# An antibody Fv against a SAF domain protein, one swap at a time

The starting design is an antibody Fv, made of heavy-chain (HC) and light-chain (LC) variable domains, set against a SAF domain-containing protein from a marine sediment metagenome.

Target sequence: MPQVTEQVTFAQRLEPLQGLKLEEAVPIDGRVISALFNFPDGCYDPATGNYLVSMAVGHGSKQICPSADMLGLNNATPVFPVNQVVKANDILWAVMENADGLNPHGVSIIVTIVG

Starting design: VH: QVQLVQSGAEVKKPGSSVKVSCKASGYTVTGWYIHWVRQAPGQGLEWIGYINPLTGRKEYNQKFKDKATITADESTNTAYMELSSLRSEDTAVYYCARFDRDTSYWGQGTLVTVSS VL: DIQMTQSPSTLSASVGDRVTITCSASSSVKAVHWYQQKPGKAPKLLIYTTSNLASGVPARFSGSGSGTEFTLTISSLQPDDFATYYCHQISSTSTTFGQGTKVEVK

Modelled complex:
């Protein structure tokens, strides 16, 4: 069978002091090979030294990126390698939190699957 | 509409513990942070900590880090605060609250009285 | 932790007076919120993000400031305004209230 590449996108405008869990069905049998996270500018509080937006992505009951805790960055679009076997219609999820008490933040995660 | 409903008043002996609940309702998007704030008789407001019931993320005021344990039940959208090793100085009204950008929602308050 | 200090702690005033309450932060904060509280009741939001009037709050209330210094002003005090007022800041790891300013009848 020819190799197929699919992407699953989680995009959200997080309101102040809001967290969400988003779920999407896996579109094909295959392997998650990467996760891209987009953190806009303004996601760092120099007064406390803390990142304001935290994100993670998972498959079923397992968090797959990052492997523990949640990822927090500022003005960055990192891509992480992932190696997670998946089947069509499995649940991929994203957890996204905005601890900024003042500003909303537009964020996204792109998960790449090959099968 | 948003409502935060707290458990009823408690009278406790020194050295015991108490668990106060805060059930949130009236909003379709869960995962809003729930804060705990206390007010001793005749005193000002003191922030204790928060939890996101959806994710379990929590933070504490350093003053309360060894006194309070904040938890949540995502399925019922309920936050809990347990206070341990109660002392008379812990006598206060304990509020849960949600702080949105342009509004705030407060529970009715739970009076915890610690006396011999 | 950021400390919020209000001044004065108590203020005696008459109906019609202009009342000004100040809030000083121990280090720079992005914004403060102002709350009104009457005995036996939960606080009520008056001003959010330093200068924005919350829904249903009379226009005689206003807020200003930046950095470490913030003020709440009541342009013409009304009988309903005798209460305790708190400034409030929220950050990602903490929230801090000022100690309160009681506005009482002269």

Numbering runs sequentially along each chain and follows no antibody scheme. Binder residues carry an HC or LC label, and unlabelled residues are the target's. All structures and outcomes here come from computed models of the interface, not from measurements.

CDR-H1 lies along a target strand, with backbone hydrogen bonds from HC Gly31 to Gly19 and from HC Tyr33 to Leu17, while HC Trp32 rests against Glu15 and Gln18. On another strand, Glu97 receives hydrogen bonds from HC Tyr33, HC Asn52 and HC Thr55 and forms a salt bridge with HC Arg57. HC Leu54 lies against Leu20 and Lys21, and HC Arg101 meets Pro16. The light chain mainly covers loops, touching Asn50, Ala99, Gly101 and Leu102, and also reaches Leu17.

## Step 1: LC Thr95Ala

LC Thr95Ala is predicted to stabilize the complex greatly, and it enters the working design. Neither side chain at this CDR-L3 position makes lasting contact with the target, and the model even loses the salt bridge between HC Arg57 and Glu97. The contacts do not explain the gain. The smaller residue may let the loop settle differently, but that is conjecture.

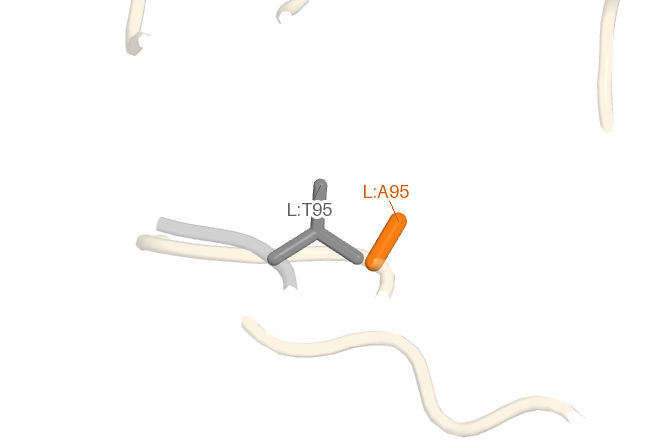
LC Thr95Ala has no target residue near enough to draw; close-ups show the old side chain in gray, the new in orange and target residues in blue. Here and below, any dashes link polar atoms that lie close in one sampled model; the text goes by what most predictions agree on, which may be fewer bonds.

## Step 2: HC Arg101Asn

A large destabilization is predicted for HC Arg101Asn, so the arginine stays. In the working design this CDR-H3 residue only grazes Pro16. With the shorter, neutral asparagine, the Fv cannot be placed reliably on the target, so there are no new contacts to read. Arginine's reach or charge may matter more than its light touch suggests.

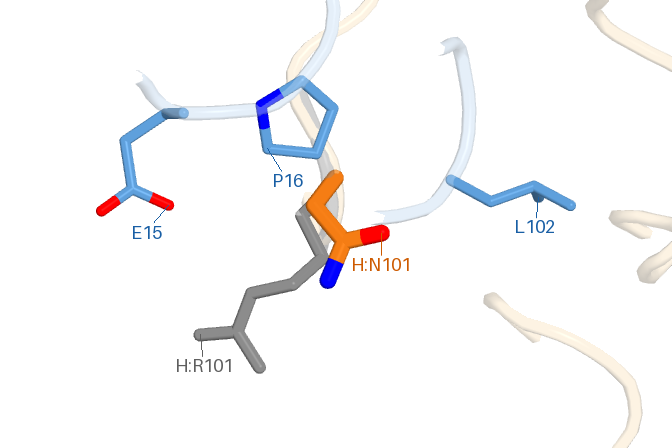
HC Arg101Asn is shown with target Glu15, Pro16 and Leu102.

## Step 3: HC Phe99Trp

HC Phe99Trp is predicted to destabilize the complex and is set aside. Both rings, at the base of CDR-H3, just brush Leu17, so the extra bulk adds no contact. Elsewhere, LC Thr93 loses the contact it has with Thr48 in the working design. The larger ring may be nudging the neighbouring loops.

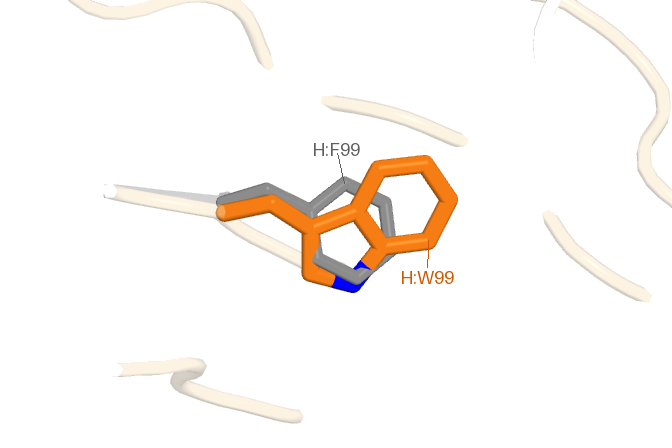
HC Phe99Trp is shown with no target residue close enough to include.

## Step 4: HC Phe99Arg

With HC Phe99Arg, the predicted complex is strongly destabilized, and the swap is dropped. The faint contact with Leu17 gives way to an uncertain binding arrangement. Since both a larger ring and a flexible cation fare worse, phenylalanine probably has the size and nonpolar character to support the loops from within the Fv.

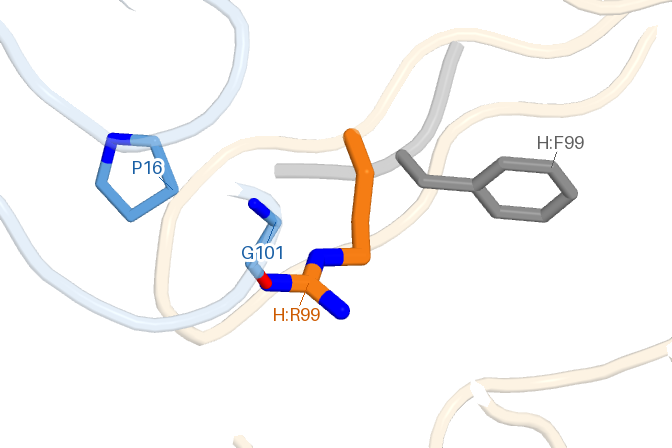
HC Phe99Arg appears beside target Pro16 and Gly101.

## Step 5: HC Val29Ile

HC Val29Ile is expected to destabilize the complex severely, so valine remains. In the working design this CDR-H1 side chain sits against Leu20, whereas the variant yields no dependable pose. Isoleucine is only one methylene larger, which suggests little spare room beside the backbone pairing with the target strand.

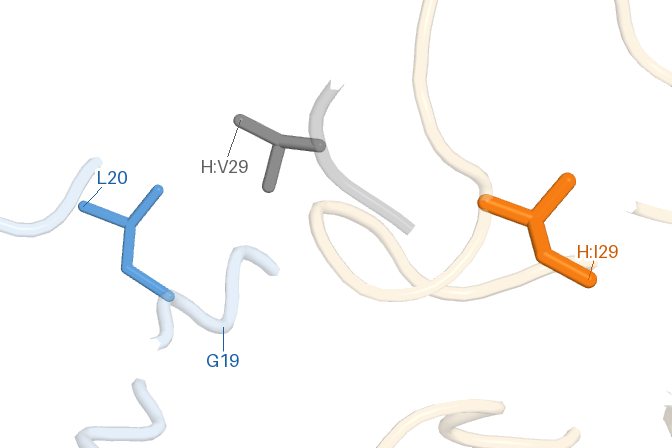
HC Val29Ile, overlaid on the earlier design's pose, is shown with target Gly19 and Leu20.

## Step 6: HC Arg101Tyr

The prediction for HC Arg101Tyr is a steep loss of stability, and arginine is again retained. Its glancing contact with Pro16 has no clear successor, because the variant's placement is unreliable. Aromatic rings often stack well on proline, yet tyrosine does not make up for arginine here. Both replacements remove a positive charge, so attraction to nearby Glu15 could contribute, although no salt bridge to it is seen.

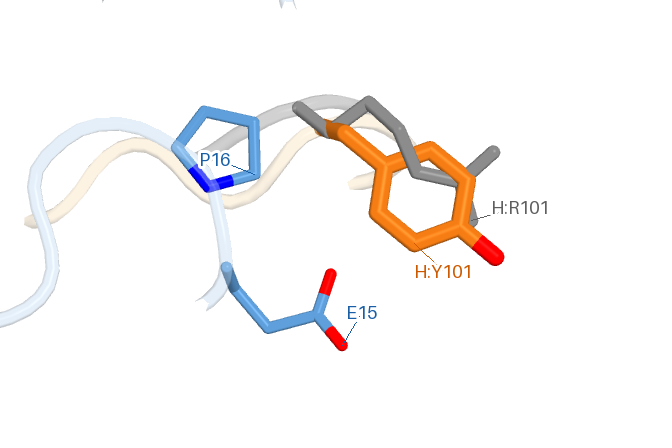
HC Arg101Tyr is drawn with target Glu15 and Pro16.

## Step 7: HC Thr55Ala

HC Thr55Ala is predicted to destabilize the complex sharply and is not kept. In the working design, this CDR-H2 threonine nestles against Met70 and Glu97 and hydrogen-bonds to the latter. Alanine lacks both the hydroxyl and the branching methyl, and its position on the target is unresolved. Losing the hydrogen bond and the close fit together is a plausible cause.

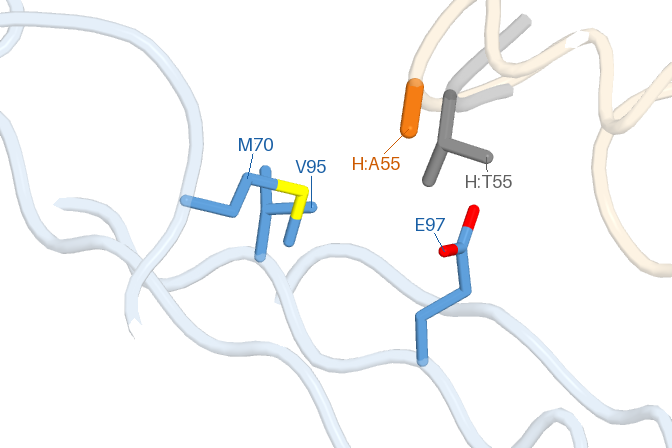
HC Thr55Ala is shown among target Met70, Val95 and Glu97.

## Step 8: LC Lys30Trp

For LC Lys30Trp, the model predicts a much less stable complex, leaving the working design unchanged. The CDR-L1 lysine leans on Leu102, probably through its aliphatic stem. Tryptophan might seem a natural partner for leucine, but no trustworthy pose emerges. The rigid ring may not fit, or the charge may be missed.

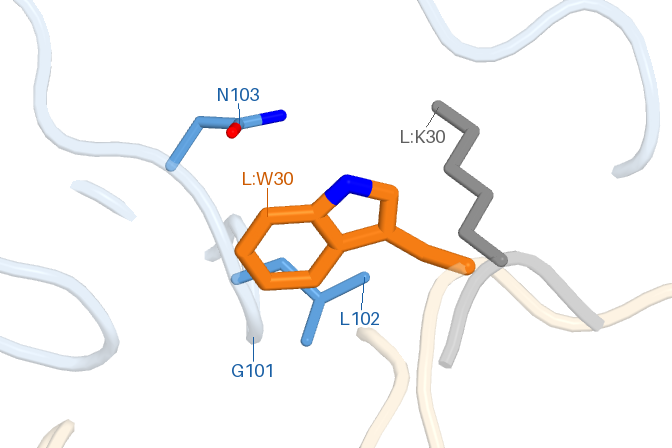
LC Lys30Trp, superimposed on the earlier design's pose, is shown with target Gly101, Leu102 and Asn103.

## Step 9: HC Gly31Thr

HC Gly31Thr leaves predicted stability about the same and is not adopted. Threonine keeps the backbone hydrogen bond to Gly19 and adds no other contact. That bond uses only main-chain atoms, and the loop evidently does not need glycine's flexibility to form it.

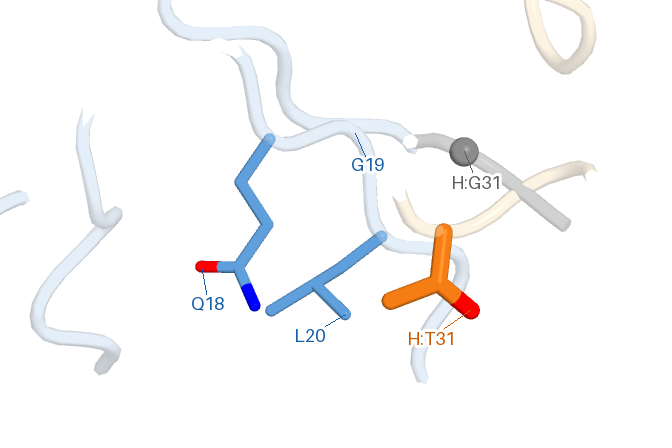
HC Gly31Thr lies alongside target Gln18, Gly19 and Leu20.

## Step 10: HC Thr55His

Predicted stability falls steeply with HC Thr55His, so threonine stays. The variant has no well-defined pose to compare with threonine's contacts to Met70 and Glu97. Histidine can donate a hydrogen bond, but from a bulkier group with different geometry. Taken with the alanine result, this suggests that the site needs a compact donor in just the right place.

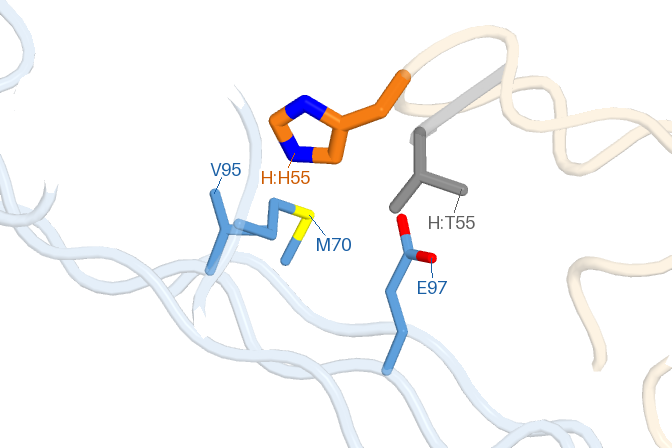
HC Thr55His is drawn with target Met70, Val95 and Glu97.

## Step 11: HC Gly31Asp

HC Gly31Asp is predicted to stabilize the complex substantially and joins LC Thr95Ala in the working design. The backbone hydrogen bond to Gly19 persists, and the residue now also presses against Leu20. Threonine made no such contact and brought no gain, so the benefit may come from how aspartate fits along the strand. No salt bridge appears, leaving the role of its charge unclear.

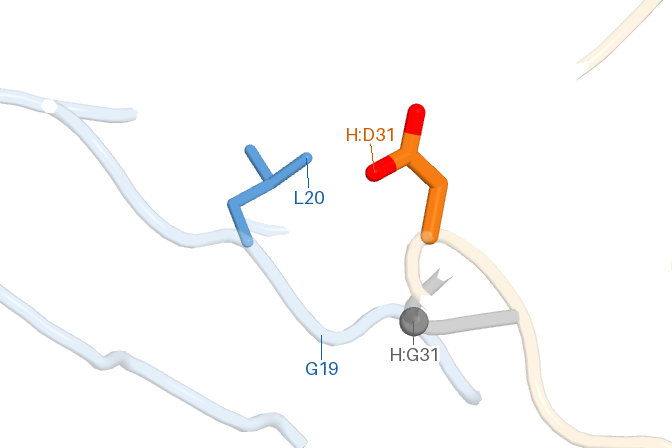
HC Gly31Asp is shown next to target Gly19 and Leu20.

## Step 12: HC Leu54Asp

A major destabilization is predicted for HC Leu54Asp, and the leucine is kept. In the working design it reaches from CDR-H2 to cover Gly19, Leu20 and Val95, a nonpolar patch spanning two strands. With aspartate, the model cannot settle on a binding arrangement. A carboxylate here would probably give up water without finding a good partner, while also sacrificing leucine's hydrophobic contact.

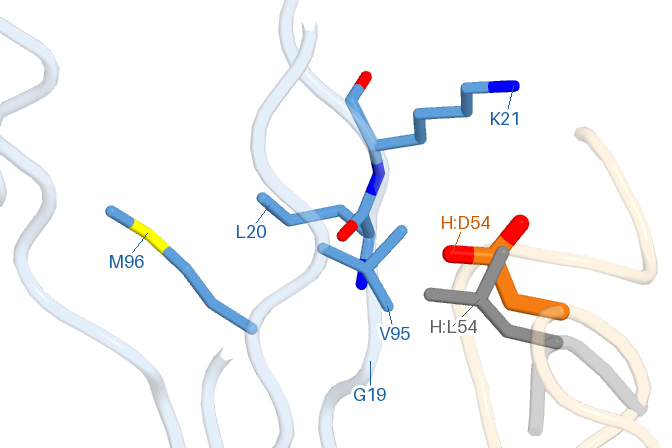
HC Leu54Asp is shown with target Gly19, Leu20, Lys21, Val95 and Met96.

## Step 13: HC Thr28Asn

HC Thr28Asn makes no appreciable difference to predicted stability and is not carried forward. Neither residue touches the target consistently. An exchange of small polar side chains is easily tolerated at this spot in CDR-H1, likely because it lies outside the interface.

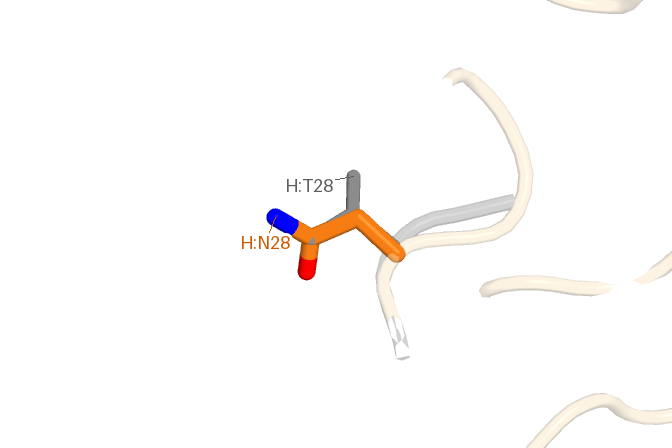
HC Thr28Asn has no target residue within drawing range.

## Step 14: LC Ile90Gly

The complex is predicted to be heavily destabilized by LC Ile90Gly, which is discarded. From CDR-L3, the isoleucine touches both Leu17 and Gly101, linking a target strand to a loop. The glycine variant cannot be positioned with confidence. Removing the side chain probably leaves a gap beside Leu17 and may also loosen CDR-L3.

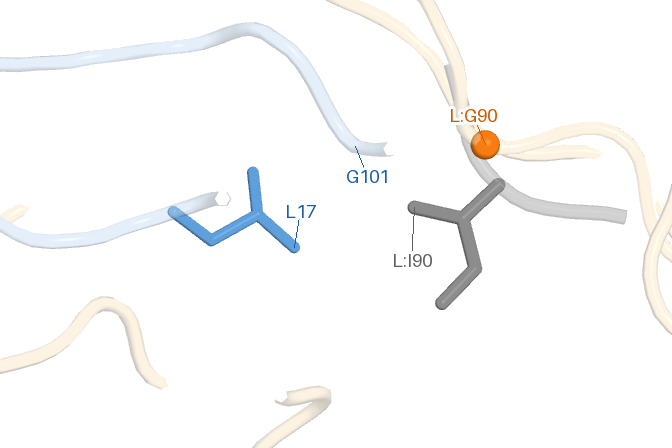
LC Ile90Gly appears with target Leu17 and Gly101.

## Step 15: HC Tyr33Phe

HC Tyr33Phe is predicted to stabilize the complex and is taken into the working design. The CDR-H1 tyrosine lies against Leu17 and Ala99 and hydrogen-bonds to Glu97 and the Ala99 backbone. Phenylalanine gives up those two bonds, keeps both nonpolar contacts and the backbone bond to Leu17, and now rests against Glu97 too.

The hydroxyl may not repay the cost of leaving water, or it may hold the ring in a less favorable position. Glu97 still has other polar partners, which could make this one dispensable.

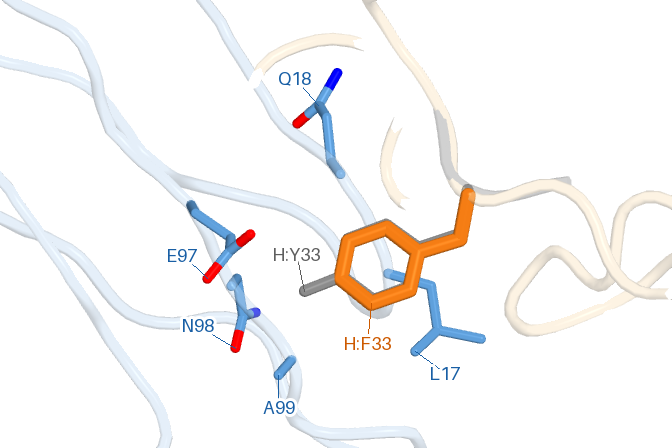
HC Tyr33Phe is shown with target Leu17, Gln18, Glu97, Asn98 and Ala99.

## The final design

The best design overall combines LC Thr95Ala with HC Gly31Asp/Tyr33Phe. It is predicted to form a far more stable complex than the starting design, with a confidently modelled interface that again includes the salt bridge from HC Arg57 to Glu97.

Final design: VH: QVQLVQSGAEVKKPGSSVKVSCKASGYTVTDWFIHWVRQAPGQGLEWIGYINPLTGRKEYNQKFKDKATITADESTNTAYMELSSLRSEDTAVYYCARFDRDTSYWGQGTLVTVSS VL: DIQMTQSPSTLSASVGDRVTITCSASSSVKAVHWYQQKPGKAPKLLIYTTSNLASGVPARFSGSGSGTEFTLTISSLQPDDFATYYCHQISSTSATFGQGTKVEVK

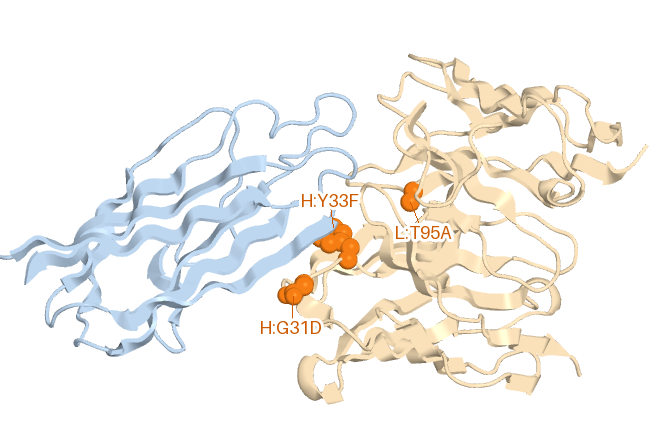
The whole final complex shows the target in pale blue and the binder in pale orange, with side chains that differ from the start as orange spheres.

## What this target wants from a binder

The predictions favor backbone pairing with Leu17 and Gly19, supplied by HC Phe33 and HC Asp31. Around this pairing they favor closely fitted nonpolar side chains: HC Phe33 and LC Ile90 on Leu17, HC Val29 on Leu20, and HC Leu54 across Leu20 and Val95. Glu97 is the polar focus, served by the compact hydroxyl of HC Thr55 together with HC Asn52 and HC Arg57, though the last two are untested by swaps.

At the margins, the models prefer the long, positive side chains of HC Arg101 near Pro16 and LC Lys30 on Leu102. They also prefer HC Phe99 and the small LC Ala95, despite little or no target contact.

They disfavor extra bulk at HC positions 29, 55 and 99 or LC position 30, a negative charge at HC position 54, and trimming HC Thr55 or LC Ile90. At HC position 33, they favor a plain aromatic ring even at the price of hydrogen bonds.